Substitutions in a nanobody against an Enterobacteriaceae molecular chaperone

Target chaperone: MNKIFFYLLLCVVSTAHSAINLGQTRVIYNENDKAAMFDVNNNTDKPYMVQTWLDNGNPDETPANLPMLITPPILKLDGHKSAVLRAIYQGNGFPEDVESVVWINVQEIPTIENEENTLQLAQRIRIKLFYRPVGLNMTLPEAVEKLQWQCHGHTLRAINATPLHISLTQLHINGQNIDADMVNPHDERTFALSQQKVSHIGFSWVDDYGGTNAVNNIPVSCN

Starting nanobody: QVQLQESGGGLVQAGDSLRLSCAASGRTISSLVMGWFRQAPGKEREFVAASGRSTYYADSVKGRFTISRNNAKNTVYLQMNSLKPEDTAVYYCVATTYDVEGLAQYPEVYQYWGQGTQVTVSS

Computed backbone of the complex, before any changes:
């Protein structure tokens, strides 16, 4: 008599929610802006301190020589309060003919719990800031339309010949989604295709407002 | 509602040792990051040492000063050895309820400041 008890380990997927929330998933700094401003919100009843800094793409470094700063670097944010953060460009250091990217870091700092192994859920939020010079003469949707695709065997290449970053999130191939990633200006990114022949692709990309957009039915010839 | 009371300051000669004490009330020091800042006449406040999950020292005092705790007395100490005339300052005990790991050198993170105790090191 086989008693297969379905021990549903109810994996309560406790998504660890950040106490601190930003109102945006990226920040656009146009060259003529005096600062880029964005909100930081405390969605909980508990007070936090918040540390902010920039990095250049290596999340384990805090480079001292970036031509941009974020302010305030430290603030107290009481429960259910908001504050404004500012990124300020020093006026030189980024190229004028291509979009640059830095990462904004926002670190929660909770109050001290009386010890033991109390889970302190102190999240770090890391979002992109794009510094966009004037005179590139191209919008992000236009750059996405110029994205080139090459396919050889099981390798798909996305070639970005534009001066803008193109934030891909997913490829859509034969009813399946494959994780994608940002393609830097004047650069390319390669994706491994699984096992099937591919004649058309689609992809999703993120606009300046954080909206996801899809492009479908791009013909490709793999070989 | 944390109150901090420093004691143990005074006049000493170069090369001497001195131990500062900071008695805390209103909250147990086990739930605080505790530290010391100092201010010489005409200068800005300078970080000296802090005790949280880790211990931090300013470069100017590393190897000479030691921060320690006595939880039973709710007291933090600064043992200052090999004192120099440039250590002359008012020493402030500081505390915060925030877990400011890596930020202990910034005066902005501290919610509570003592009245200060004068340390004078004569040559």
């Amino acid at each position: 008599m086989n008693k297969i008890f379905f021990y549903l380990l109810l994996c309560v997927v406790s998504t660890a929610h950040s106490a601190i929330n930003l109102g945006q998933t990226r920040v656009i700094y146009n060259e003529n802006d005096k600062a880029a401003m964005f909100d930081v919100n405390n969605n909980t009843d508990k007070p936090y301190m918040v540390q902010t800094w920039l990095d250049n793409g290596n999340p384990d470094e805090t480079p001292a020589n970036l031509p941009m700063l974020i302010t305030p670097p430290i603030l107290k944010l009481d429960g259910h309060k908001s504050a404004v953060l500012r990124a300020i460009y020093q006026g030189n250091g980024f190229p004028e003919d291509v979009e640059s990217v830095v990462w904004i870091n926002v670190q929660e700092i909770p109050t001290i719990e009386n010890e033991e192994n109390t889970l302190q859920l102190a999240q770090r939020i890391r979002i992109k800031l794009f510094y966009r010079p004037v005179g590139l003469n191209m919008t992000l949707p236009e750059a996405v339309e110029k994205l080139q695709w090459q396919c050889h065997g099981h390798t798909l290449r996305a070639i970005n010949a534009t001066p803008l970053h193109i934030s891909l999130t997913q490829l859509h191939i034969n009813g399946q989604n494959i994780d994608a990633d940002m393609v830097n200006p004047h650069d390319e990114r390669t994706f491994a295709l699984s096992q099937q022949k591919v004649s058309h692709i689609g992809f999703s990309w993120v606009d300046d407002y954080g909206g996801t957009n899809a492009v479908n039915n791009i013909p490709v010839s793999c070989n | 509602q944390v109150q901090l009371q420093e004691s143990g300051g005074g006049l000493v000669q170069a090369g001497d040792s001195l131990r500062l004490s900071c008695a805390a009330s209103g909250r147990t020091i086990s739930s605080l990051v505790m530290g010391w800042f100092r201010q010489a006449p005409g200068k800005e406040r300078e970080f000296v040492a802090a005790s949280g999950r880790s211990t931090y020292y300013a470069d100017s005092v590393k190897g000479r000063f030691t921060i320690s705790r006595n939880n039973a007395k709710n007291t933090v100490y600064l043992q200052m050895n090999s004192l120099k005339p440039e250590d002359t300052a008012v020493y402030y005990c500081v505390a915060t309820t925030y877990d400011v790991e890596g930020l202990a050198q910034y005066p902005e993170v501290y919610q509570y400041w003592g009245q200060g105790t004068q340390v004078t090191v004569s040559s």

The site on the target comprised strand residues Y48, M49, Q51, I74, K76 and I109, loop residues P47, P110 and T111, and the largely acidic helical group I112, E113, E115 and E116. Both chains were numbered sequentially, without an antibody numbering scheme. All structures and outcomes were computed predictions, untested by experiment. The starting nanobody could not be placed reliably on the target.

Mutant 1. The substitution was V to G at position 100, in the binder's CDR3, where no contacts could yet be assigned. Once it was made, the binder was predicted to grip the target more loosely than the starting design did. Its placement remained uncertain, so no contacts explained the loss.

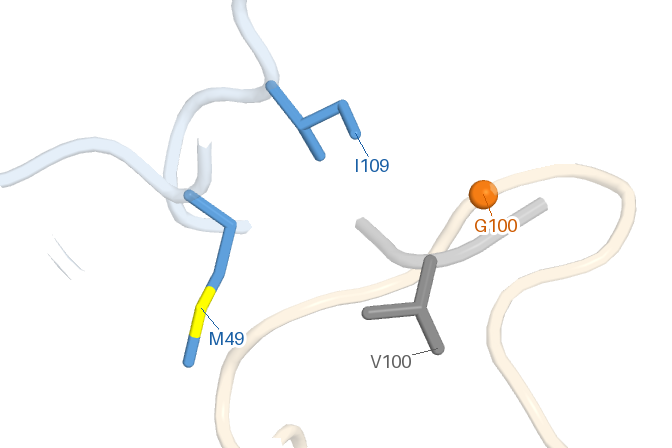
V to G at position 100, with the old side chain in gray, the new residue in orange and target M49 and I109 in blue. Throughout, dashed lines are the polar contacts of just the one model drawn; some don't hold up in repeat predictions, and the text doesn't count them.

Mutant 2. The starting CDR3 received T to D at position 96, T to I at 97 and Y to D at 106. Under these substitutions, the modelled interface became weaker. Again no clear binding mode emerged, and the starting design was kept.

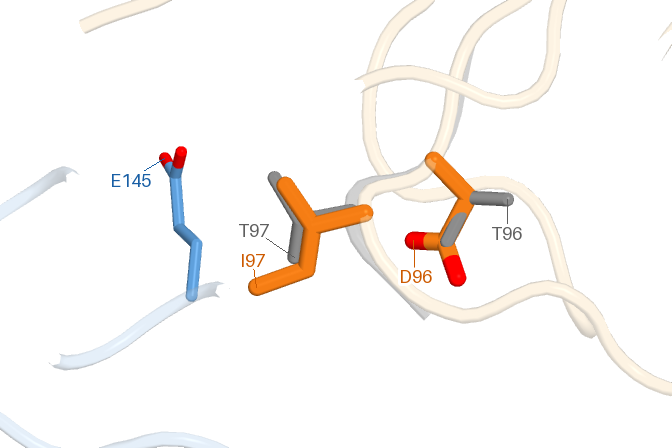
T to D at position 96 and T to I at 97, with target E145 and the old binder laid onto the new pose.

Mutant 3. T to V at position 97 was made alone in the starting design. It raised predicted affinity, and this mutant became the best design so far. The binder now took a defined position, with V97 packed against target T111 and hydrogen-bonded, backbone to backbone, to target I112. Replacing a hydroxyl with a methyl may have helped CDR3 settle there.

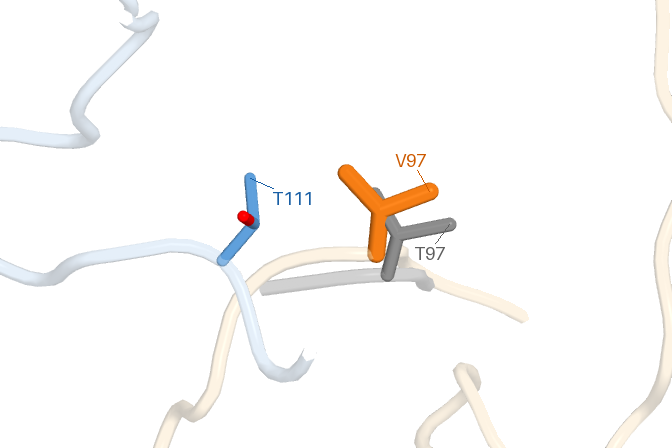
T to V at position 97, with target T111.

Mutant 4. This mutant combined S to I at position 31, V to L at 33 and L to S at 103. In CDR1, S31 had grazed target I112 and E113, and V33 only I112; L103 in CDR3 had rested against target Q51. The predicted grip was far looser than that of the best design so far. The defined pose disappeared, but this mutant alone could not show which substitution was responsible.

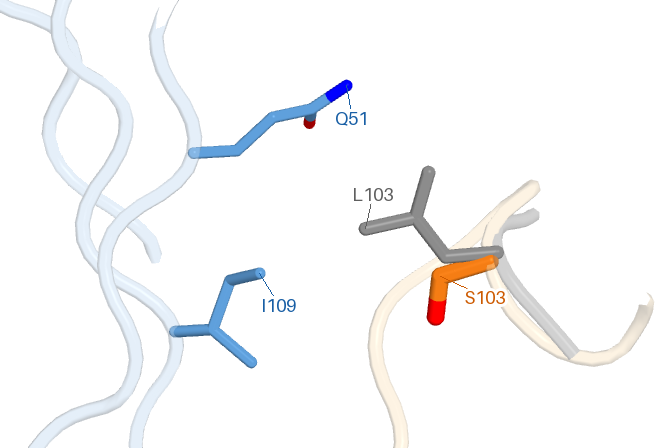
L to S at position 103, laid onto the earlier design's pose, with target Q51 and I109.

Mutant 5. V to L at position 33, in light contact with target I112, was made alone. The modelled interface became far weaker. The binder lost its placement, suggesting little room for a longer side chain. This substitution could have accounted for the loss in mutant 4.

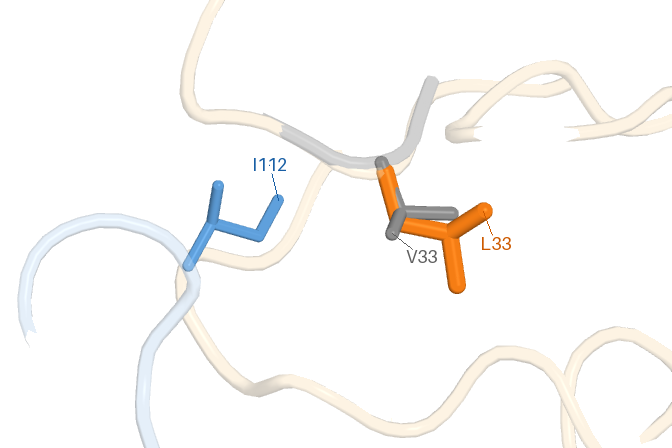
V to L at position 33, laid onto the earlier design's pose, with target I112.

Mutant 6. V to L at position 97 enlarged the residue that met target T111 and I112. It left predicted affinity about unchanged, and valine was retained. Leucine reproduced both the packing and the backbone hydrogen bond, so its extra carbon apparently added little.

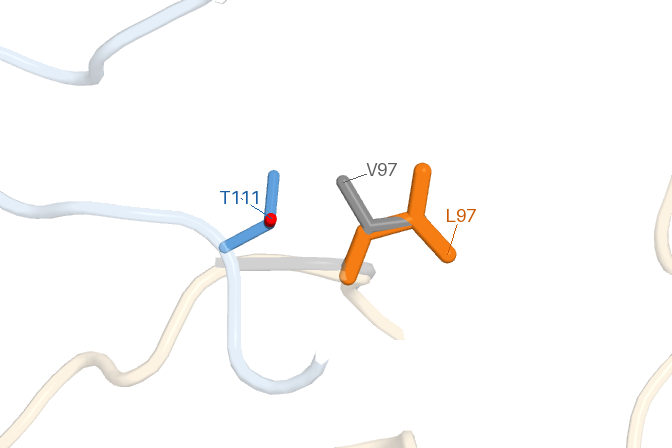
V to L at position 97, with target T111.

Mutant 7. R to S at position 27 replaced a CDR1 residue salt-bridged to target E113. The binder was then expected to hold the target more loosely than the best design so far. Its position became uncertain, probably because short, neutral serine could not replace the charge pair.

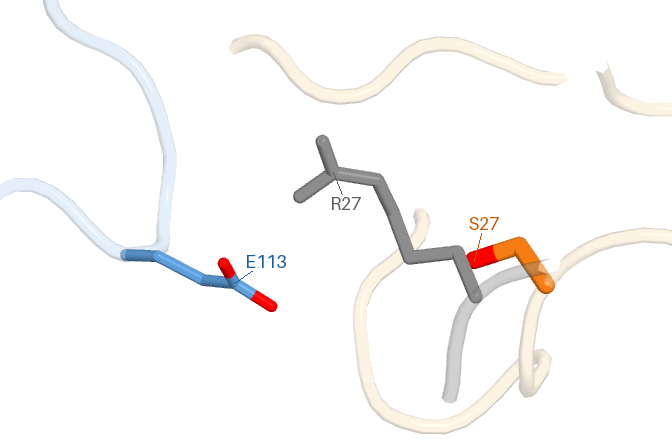
R to S at position 27, with target E113.

Mutant 8. V to E at position 33 put an acid where valine had brushed target I112. The computed interface weakened greatly, and no reliable pose remained. Since leucine had also fared badly, length or shape was a likelier shared cause than charge.

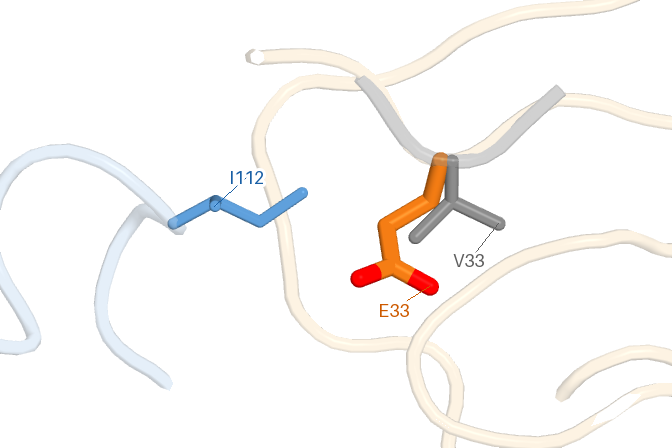
V to E at position 33, laid onto the earlier design's pose, with target I112.

Mutant 9. The substitutions were R to H at position 27, Y to K at 98 and D to Y at 99. R27 had paired with target E113, and Y98 had lain against target P47, Y48, M49, K76 and T111. D99 had made a backbone hydrogen bond to target P110 and touched the similarly charged E115. Together they sharply lowered predicted affinity. The pose was lost, plausibly because a salt bridge and broad aromatic packing were disturbed at once.

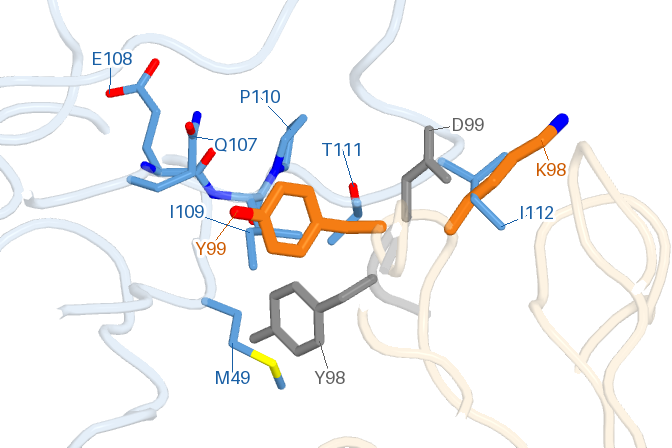
Y to K at position 98 and D to Y at 99, laid onto the earlier design's pose, with target M49 and Q107 through I112.

Mutant 10. CDR3 received V to F at position 97, Y to F at 98 and V to L at 109. V97 had met target T111 and I112, Y98 the patch around target Y48, and binder V109 target M49 and I74. The predicted hold was much looser than that of the best design so far. Without a dependable pose, added bulk could not be separated from loss of the tyrosine hydroxyl as the cause.

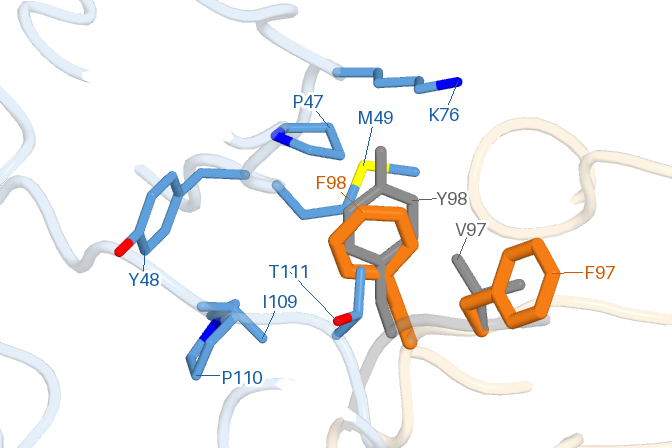
V to F at position 97 and Y to F at 98, with target P47, Y48, M49, K76 and I109 through T111.

Mutant 11. L to F at position 103 changed the side chain resting on target Q51. The modelled interface became far weaker. The binder could no longer be placed, perhaps because the rigid ring did not fit where leucine had.

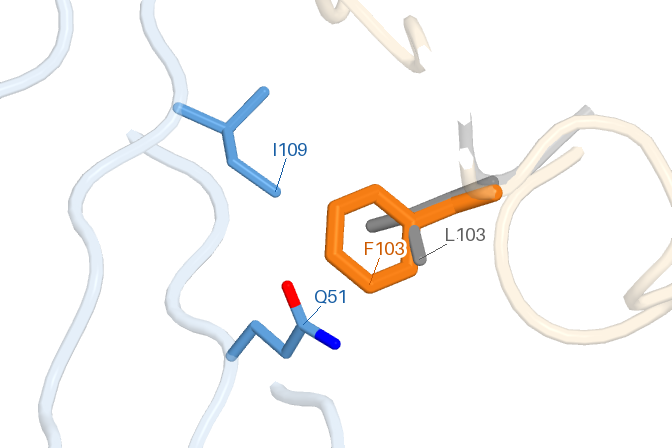
L to F at position 103, laid onto the earlier design's pose, with target Q51 and I109.

Mutant 12. S to D at position 31 altered a residue at the edge of target I112 and E113. It lowered predicted affinity. The binding mode became unclear, consistent with repulsion between aspartate and the target's nearby glutamates.

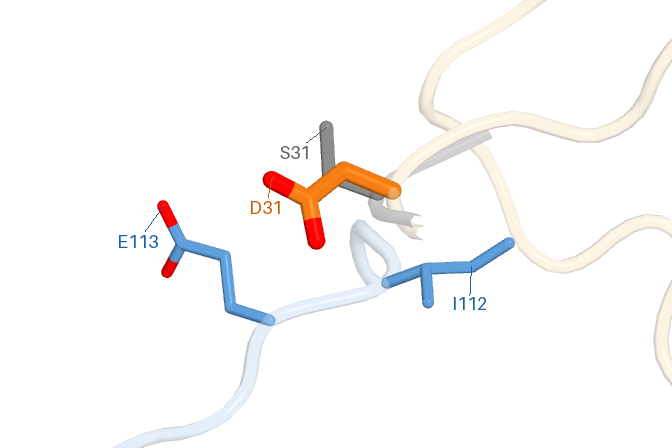
S to D at position 31, with target I112 and E113.

Mutant 13. L to W at position 32 replaced a CDR1 residue that only just reached target I112. The binder was predicted to grip far more loosely than the best design so far. It had no settled position, possibly because the large indole displaced the loop.

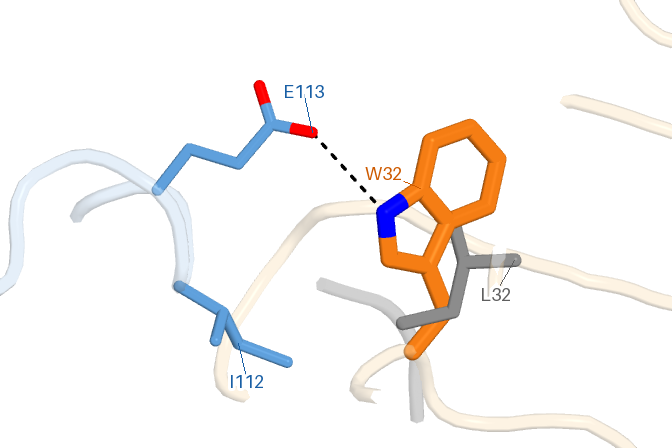
L to W at position 32, with target I112 and E113.

Mutant 14. This mutant carried S to D at position 30, V to S at 97 and Y to R at 98. S30 had skimmed target I112, while V97 and Y98 had both packed against target T111, alongside their other contacts. The computed interface weakened greatly. The pose was lost, perhaps through reduced nonpolar packing or an added acid near the target's glutamates, though neither effect was isolated.

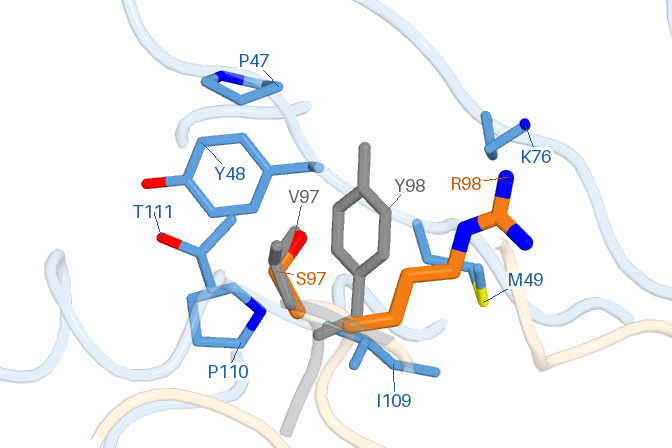
V to S at position 97 and Y to R at 98, laid onto the earlier design's pose, with target P47, Y48, M49, K76 and I109 through T111.

Mutant 15. S to R at position 31 replaced the serine that grazed target I112 and E113. It raised predicted affinity, and the mutant, carrying R31 and V97, became the best design so far. Arginine lay against target E113 and formed salt bridges with E113 and E116. Together with the loss from aspartate, this suggested that position 31 responded to the target's negative charge.

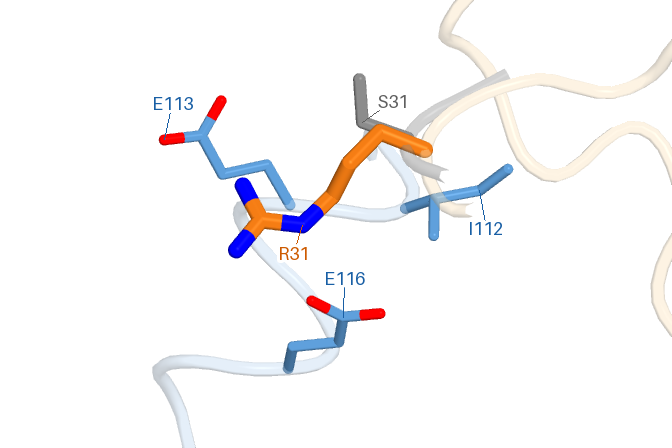
S to R at position 31, with target I112, E113 and E116.

Mutant 16. D to L at position 99 changed a residue that hydrogen-bonded to the backbone of target P110 and packed against I112 and E115, close to the latter's negative charge. The expected grip was far looser than that of the best design so far. The pose vanished even though the like-charge pairing was removed. The contacts did not explain this; aspartate may have supported the shape of CDR3.

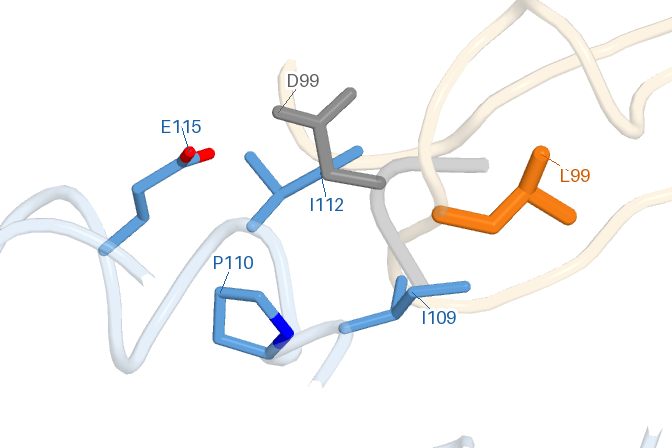
D to L at position 99, laid onto the earlier design's pose, with target I109, P110, I112 and E115.

Mutant 17. CDR3 received V to T at position 97, Y to M at 106 and Q to E at 111. V97 had contacted target T111 and I112, while binder Y106 and Q111 had lightly touched target I74 and K76, respectively. The modelled interface became stronger, and all three substitutions were kept. M106 packed against target I74, and E111 formed a salt bridge with target K76. T97 retained the backbone hydrogen bond but lost the packing on target T111. The new contacts probably outweighed that loss, although no substitution could be credited alone.

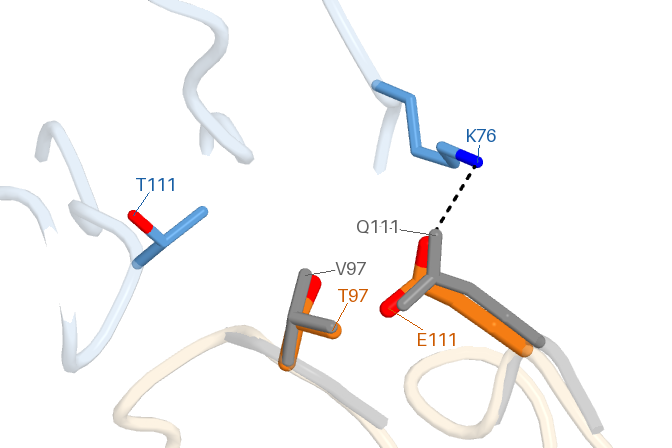
V to T at position 97 and Q to E at 111, with target K76 and T111.

Mutant 17 was the best design overall: QVQLQESGGGLVQAGDSLRLSCAASGRTISRLVMGWFRQAPGKEREFVAASGRSTYYADSVKGRFTISRNNAKNTVYLQMNSLKPEDTAVYYCVATTYDVEGLAQMPEVYEYWGQGTQVTVSS

It was predicted to bind far better than the starting design, with moderate confidence in the interface. Because position 97 had reverted, it differed from the start only by S to R at position 31, Y to M at 106 and Q to E at 111.

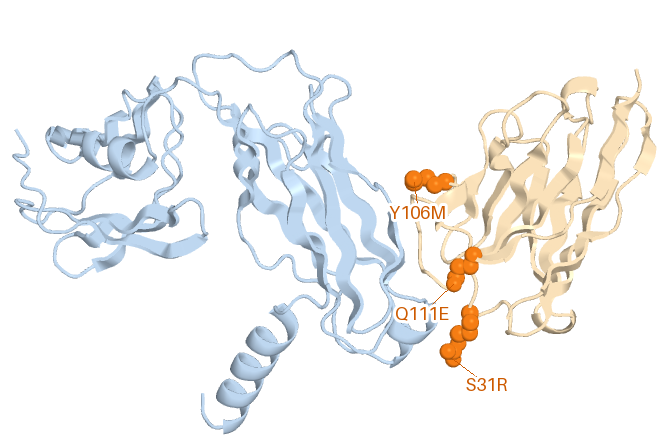
The final complex, with the target pale blue, the binder pale orange and side chains that differ from the start as orange spheres.

The predictions favored a binder with complementary charges at two parts of the site: CDR1 arginines at 27 and 31 for the acidic patch of target E113 and E116, and probably a glutamate at 111 for target K76. CDR3 supplied backbone hydrogen bonds from positions 97 and 99 to target I112 and P110. Valine, leucine and, in the final design, threonine all supported the bond at 97. Tyrosine at 98 covered target P47, Y48, M49, K76, I109 and T111. Moderately sized nonpolar side chains completed the interface, with L103 on target Q51, M106 on I74, and V109 on M49 and I74.

The predictions disfavored serine at binder position 27, an acid at 31, larger aromatic residues at 32 and 103, and longer side chains at 33, even where the original contact was light. They also favored keeping D99 over leucine, despite its acidic neighbor on the target. Every mutant that replaced Y98 fared far worse, although each carried other substitutions too.